Researcher: A tryptophan on a helix of the CI repressor, our target, lies amid several residues of an 86-residue minibinder.

The target is: MTAIQKAIETVGGQTALAENLGVKQAHVWNWLWRNKRAPAKYIRQISKATNGSVSESDLLRDHEQQAIKD

The starting binder is: SEAEEEAIVMRIAREKLAKYADEYPPAIIERAIALFKDNFKALKEEPDSPETKKEIEEGGAEGWASNPARQEGLIGLLEEEAAKAQ

A model of the two together, with the target as the first chain:
């Protein structure tokens, strides 16, 4: 399970995360299913939205995991 | 036109989900299709990245909806809507 997926579940869904970050729900859907990672510029905000239960390092590992799959 | 693009997206989504008709109520399938179309509209109006903008510009509604990553996301929408119905 990706860290972005855990973050979405922790905050209560894609719409809840999108509202917290000020982005569209479709953007969060795209991060979850197409990119399999959150954009680096949102990593701190996402971790804060989860009260740290999903760490910045957890979210960064999603980026490392996508690079390995090449 | 916008209506034609939405019809294309929904047709392709319906084709992908046809094999799930025995596993999910029709109302759940139709909700997933509508959400998939809504996400296309949202990403076209305000792309999250230059890559998404280029994807839509080069492939249009048909290319976007036929993209395997987008179809994986459609299955994700279906599973999420089914879970909410419980």
């Amino acid at each position: 399970m990706t860290a972005i997926q855990k973050a979405i579940e922790t905050v209560g869904g894609q719409t809840a995360l999108a509202e917290n970050l000020g982005v569209k729900q479709a953007h969060v859907w795209n991060w979850l299913w197409r990119n399999k990672r959150a954009p680096a510029k949102y990593i701190r905000q996402i971790s804060k939205a989860t009260n740290g239960s999903v760490s910045e390092s957890d979210l960064l590992r999603d980026h490392e995991q996508q690079a390995i799959k090449d | 036109s916008e209506a034609e693009e939405e019809a294309i997206v929904m047709r392709i989504a319906r084709e992908k989900l046809a094999k799930y008709a025995d596993e999910y109520p029709p109302a759940i399938i139709e909700r997933a299709i509508a959400l998939f179309k809504d996400n296309f509209k949202a990403l076209k109006e305000e792309p999250d990245s230059p890559e998404t903008k280029k994807e839509i510009e080069e492939g249009g509604a048909e290319g976007w909806a036929s993209n395997p990553a987008r179809q994986e996301g459609l299955i994700g929408l279906l599973e999420e809507e089914a879970a909410k119905a419980q």

How are mutations judged?

Modeller: Structures and binding outcomes alike are computed, not measured. Each trial mutates the binder and is compared with the parent, the best design so far.

Researcher: Take D48Y+L77A. Loop residue D48 touches target H27 and hydrogen-bonds to N30, while L77 in helix 5 rests on that tryptophan, W29.

Modeller: Computed binding goes down sharply, and the binder has no reliable placement. Lost polar or hydrophobic contacts could be responsible, but the two mutations can't be separated.

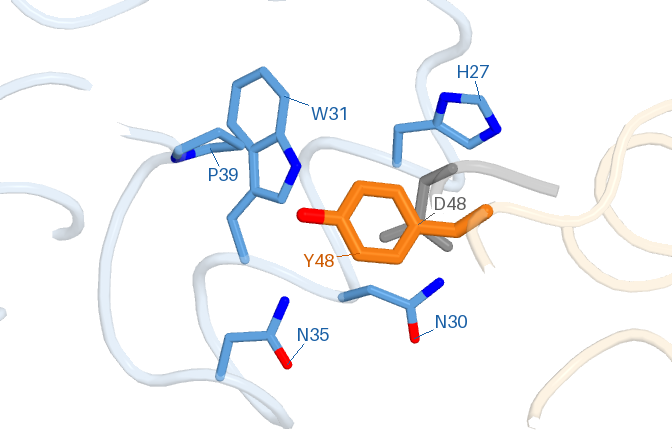
D48Y, with the old side chain gray, the new one orange, and target H27, N30, W31, N35 and P39 blue. These views use one predicted model apiece and draw its polar contacts as dashes; the discussion ignores those that don't recur across predictions.

Researcher: What about S49D? This loop serine has no lasting target contact.

Modeller: It is a better predicted binder and becomes the parent. D49 hydrogen-bonds to target N30 and N35, although binder E46 stops packing against K24. The carboxylate probably reaches those amides more readily than serine's hydroxyl.

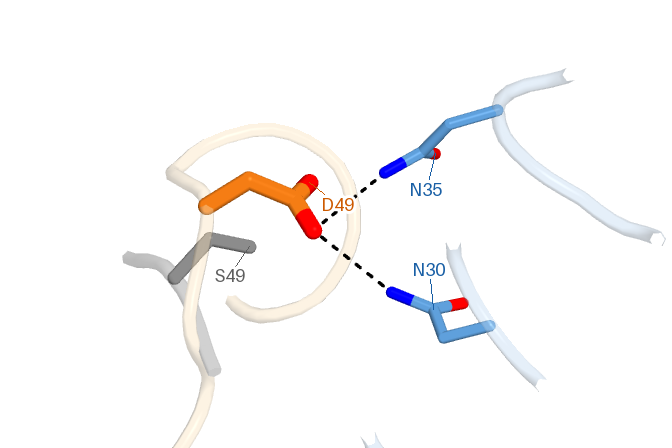
S49D with target N30 and N35.

Researcher: And E51A+G76V? E51 in helix 3 forms a salt bridge with target R34, and G76 in helix 5 grazes W33.

Modeller: That is expected to be a much weaker binder. V76 packs against W33, but A51 hardly reaches R34. Binder E46 and E72 lose their salt bridges to target K24 and K36, and binder A69 leaves R34. The lost charge pairs may outweigh the added packing.

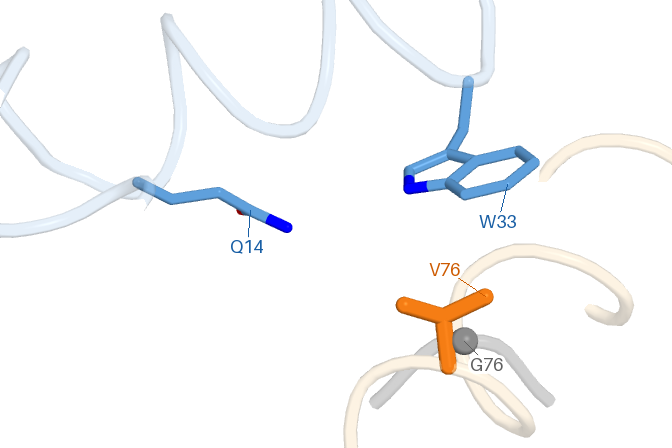
G76V with target Q14 and W33.

Researcher: E51Q+E55F replaces two helix 3 glutamates that pair with target R34.

Modeller: It is predicted to bind far worse. Both new side chains only brush the target. Binder E58 picks up R34, but E46 and D48 lose contacts around target K24 and H27. One substitute bridge apparently can't make up for these losses.

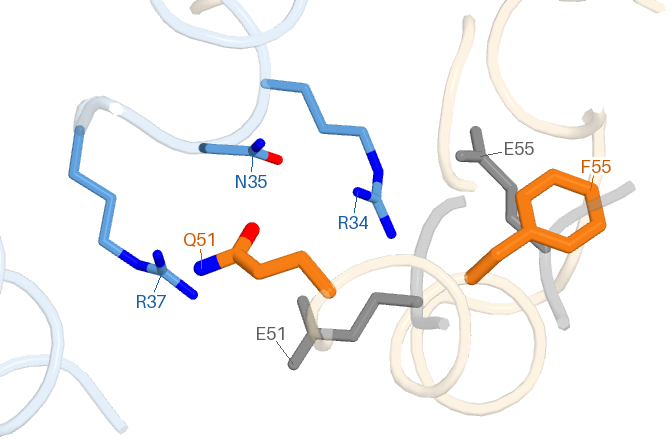
E51Q+E55F with target R34, N35 and R37.

Researcher: How does K54R fare? This helix 3 lysine makes no consistent target contact.

Modeller: Computed binding is about the same, so the parent stays. Arginine keeps the charge and finds no steady partner either.

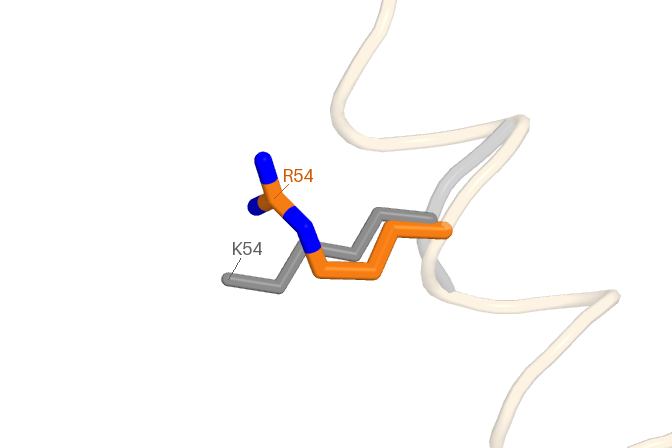
K54R, with no target residue close enough to draw.

Researcher: And D38N, in helix 2, where the aspartate also lacks a regular target partner?

Modeller: Predicted binding is essentially unchanged, and D38 is kept. Asparagine stays out of the interface too, so this charge seems unimportant.

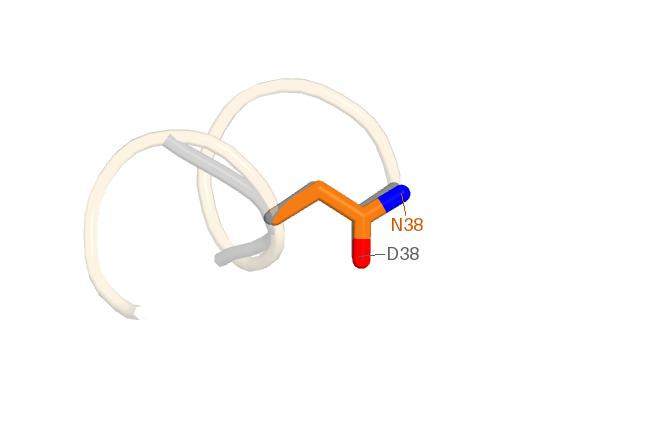
D38N, with no target residue near enough to show.

Researcher: Consider E55Y+E72I. E55 pairs with target R34, while E72 in helix 5 lies against W33 and pairs with K36.

Modeller: This is a much poorer predicted binder. I72 still packs against W33, but Y55 has no stable contact. Losing both salt bridges is the likely cost, in unknown shares.

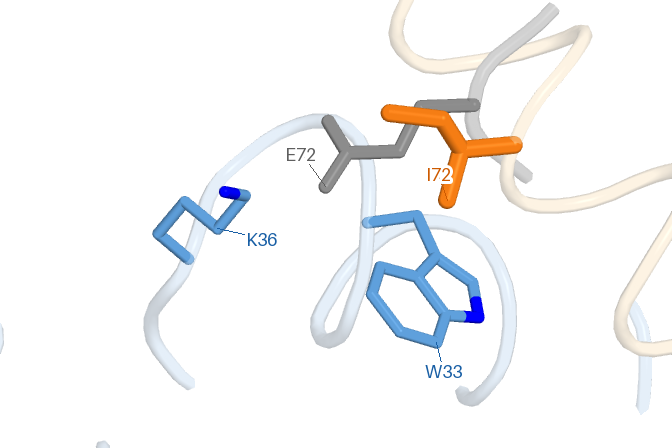
E72I with target W33 and K36.

Researcher: R70E+E72F changes that same E72 along with R70 in helix 5. R70 touches target W29 and R34, despite sharing R34's charge, and hydrogen-bonds to N30.

Modeller: Computed binding goes down. E70 gains a salt bridge to R34 but gives up W29 and N30, while F72 keeps W33 and loses K36. Either mutation could account for it.

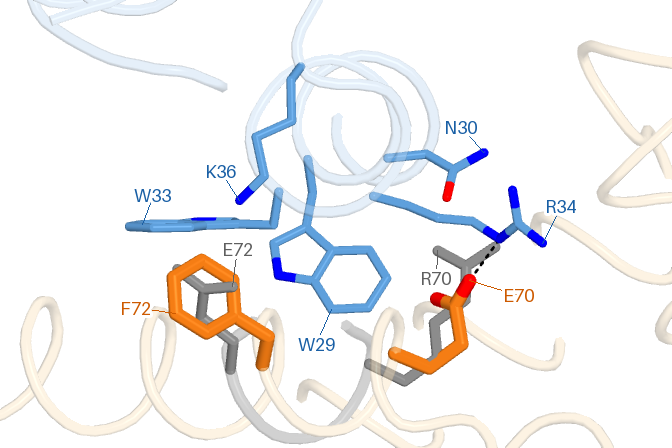
R70E+E72F with target W29, N30, W33, R34 and K36.

Researcher: What does G73A do? This helix 5 glycine hydrogen-bonds through its backbone to target W29.

Modeller: It is predicted to diminish binding greatly. A73 keeps the bond and packs against W29 and W33, yet binder A69 loses R34 and E72 loses its bridge to K36. Even a methyl may prop the helix away from the target.

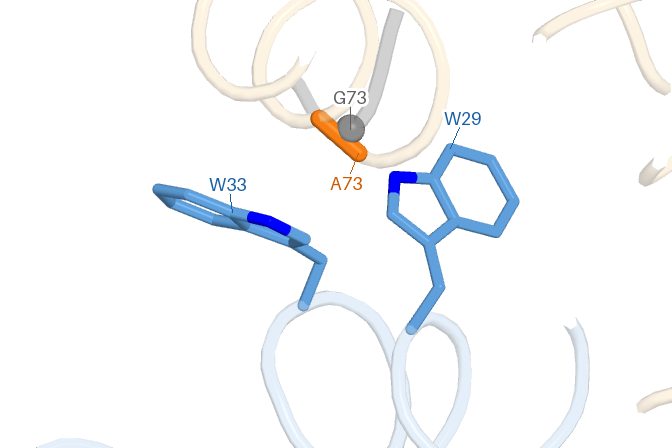
G73A with target W29 and W33.

Researcher: And A69L, where the helix 5 alanine rests against target R34?

Modeller: Computed binding goes up, and L69 joins D49 in the parent. Its partner is still R34, but leucine plausibly covers more of the arginine's long side chain.

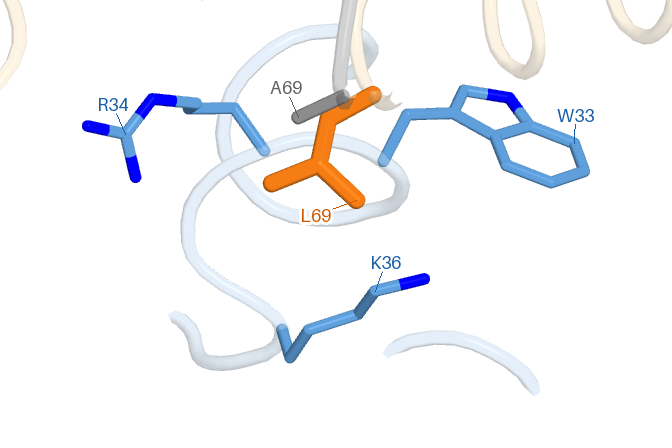
A69L with target W33, R34 and K36.

Researcher: L69V+G73D alters both that leucine on target R34 and the glycine bonded to W29.

Modeller: The pair is predicted to bind far worse, with no dependable binding geometry. Aspartate may crowd the glycine's space, though the shorter valine could contribute.

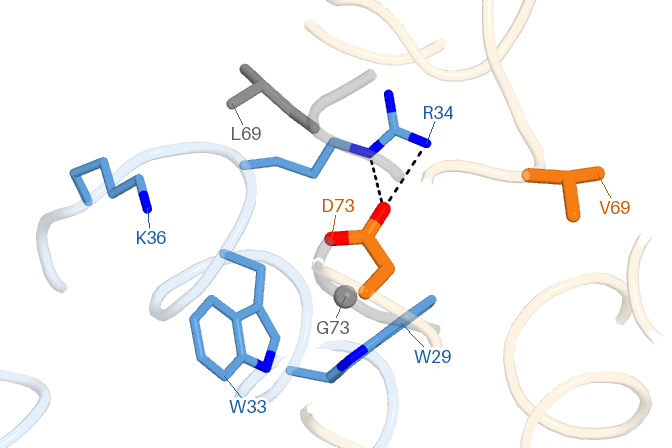
L69V+G73D with target W29, W33, R34 and K36.

Researcher: What about G73N alone, at the same backbone bond to W29?

Modeller: It is expected to be a far weaker binder. N73 touches W29 and hydrogen-bonds to target Q25, but the binder shifts. Despite new contacts elsewhere, its F36, N39 and L43 all come off W29. This suggests there is no room for a side chain in the parent's arrangement.

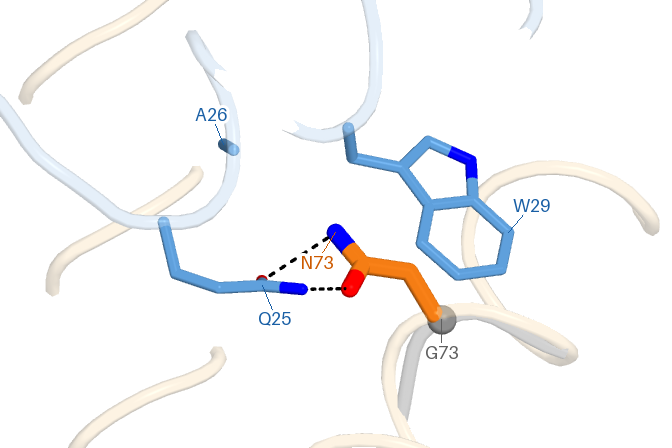
G73N, with the old binder laid onto the new pose, beside target Q25, A26 and W29.

Researcher: L74M changes a helix 5 leucine that only skims target W29.

Modeller: Computed binding holds about level, so L74 stays. Methionine is similarly hydrophobic and just as peripheral.

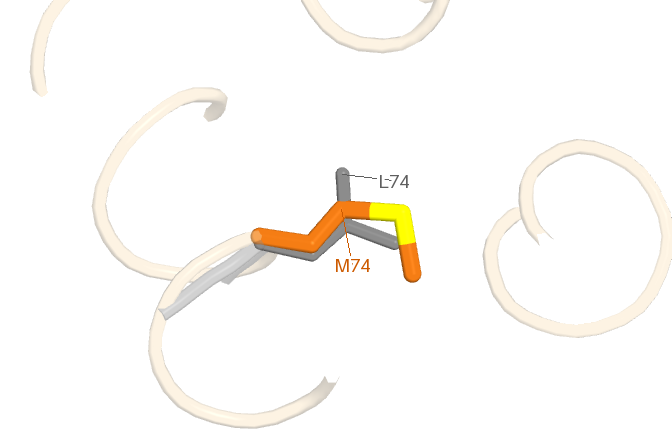
L74M, with no target residue within drawing range.

Researcher: What about R70E by itself, replacing the arginine that contacts target W29, N30 and R34?

Modeller: Against the parent, which now carries L69, it is a much poorer predicted binder. E70 pairs with R34, and binder E45 with target K24, but position 70 again loses W29 and N30. Those contacts seem to matter more than relieving charge repulsion.

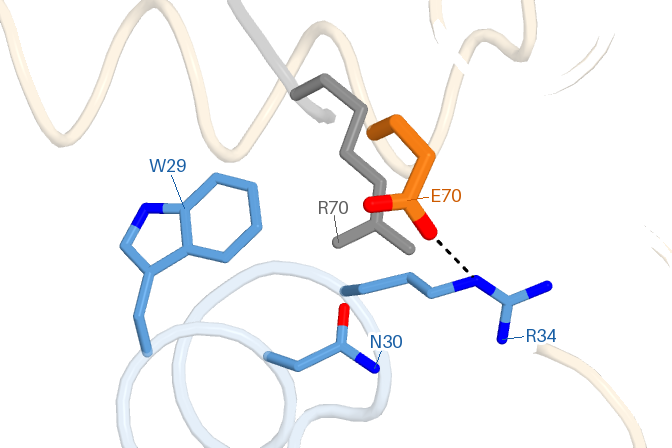
R70E with target W29, N30 and R34.

Researcher: Take L35I+A42V in helix 2. L35 has no persistent contact, and A42 lightly touches target K24, A26 and H27.

Modeller: Together they are predicted to boost binding, and both enter the parent. V42 packs against K24 and A26, binder E46 regains its packing with K24, and I35 grazes target Q25. Valine may fill a small gap, but neither mutation is tested alone.

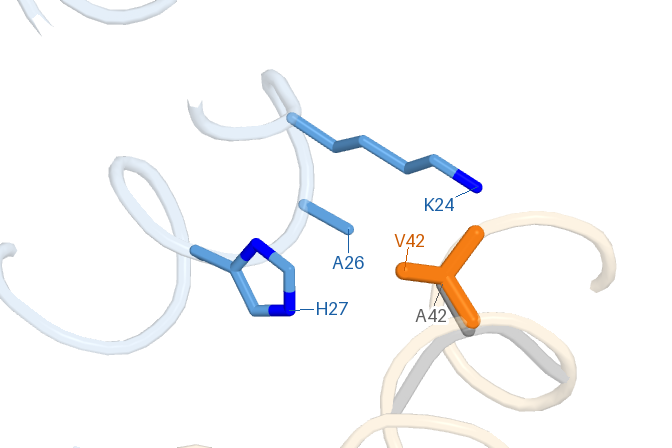
A42V with target K24, A26 and H27.

Researcher: And K84A, a helix 5 lysine without a steady target partner?

Modeller: Predicted binding hardly moves, and K84 remains. Alanine doesn't engage the target either.

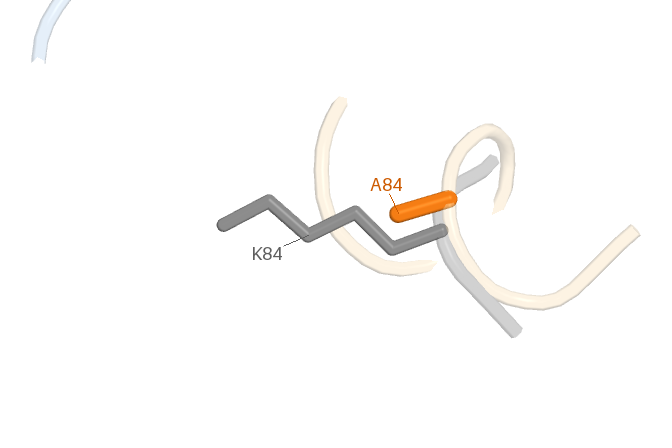
K84A, with no target residue close enough to appear.

Researcher: V42F enlarges the valine lying against target K24 and A26.

Modeller: It is predicted to bind worse. F42 also reaches target H27, but binder E46 loses its packing and salt bridge with K24. The ring probably crowds that pair apart.

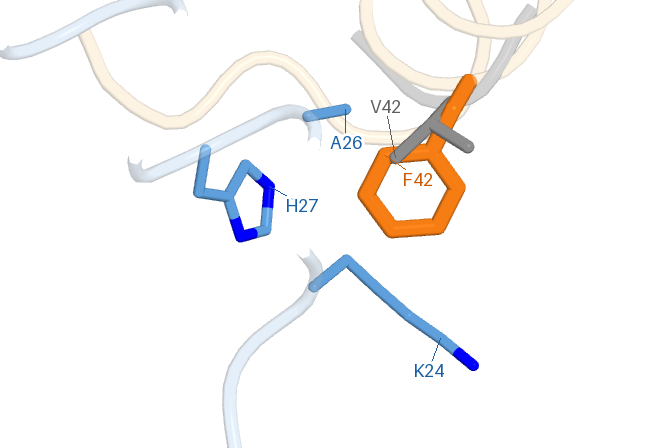
V42F with target K24, A26 and H27.

Researcher: Which design comes out best overall?

Modeller: The one carrying L35I+A42V+S49D+A69L, a far better predicted binder than the start, with a confidently modelled interface.

Its sequence is: SEAEEEAIVMRIAREKLAKYADEYPPAIIERAIAIFKDNFKVLKEEPDDPETKKEIEEGGAEGWASNPLRQEGLIGLLEEEAAKAQ

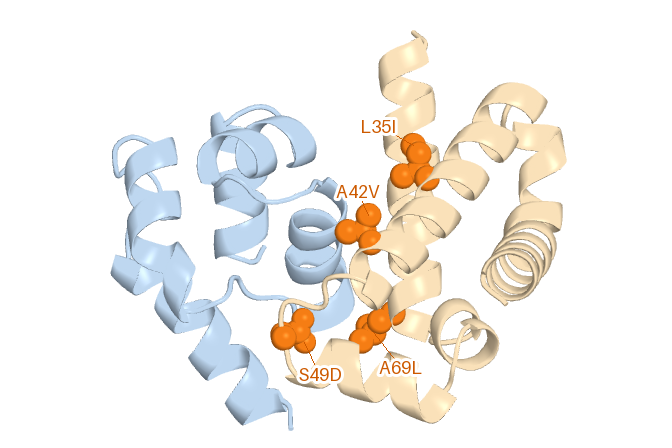
The whole final complex, target pale blue and binder pale orange, with side chains that differ from the start as orange spheres.

Researcher: So what does this target want from a binder?

Modeller: The predictions favor surrounding target W29 with binder F36, N39, L43, W64, R70 and L77, with glycine at 73 offering its backbone. Target R34 suits glutamates at binder positions 51 and 55 and a leucine at 69. Binder E46 and E72 pair with target K24 and K36, and the loop aspartates add hydrogen bonds, D48 to target W31 and D49 to N30 and N35. A modest hydrophobic side chain at 42, here valine introduced alongside I35, fits against target K24 and A26.

They disfavor a side chain at 73, charge reversal at 70, a bulky ring at 42, and combinations that trade interface salt bridges for uncharged residues. An added contact tends not to help predicted binding when it displaces the packing on W29 or the charge pairs around it.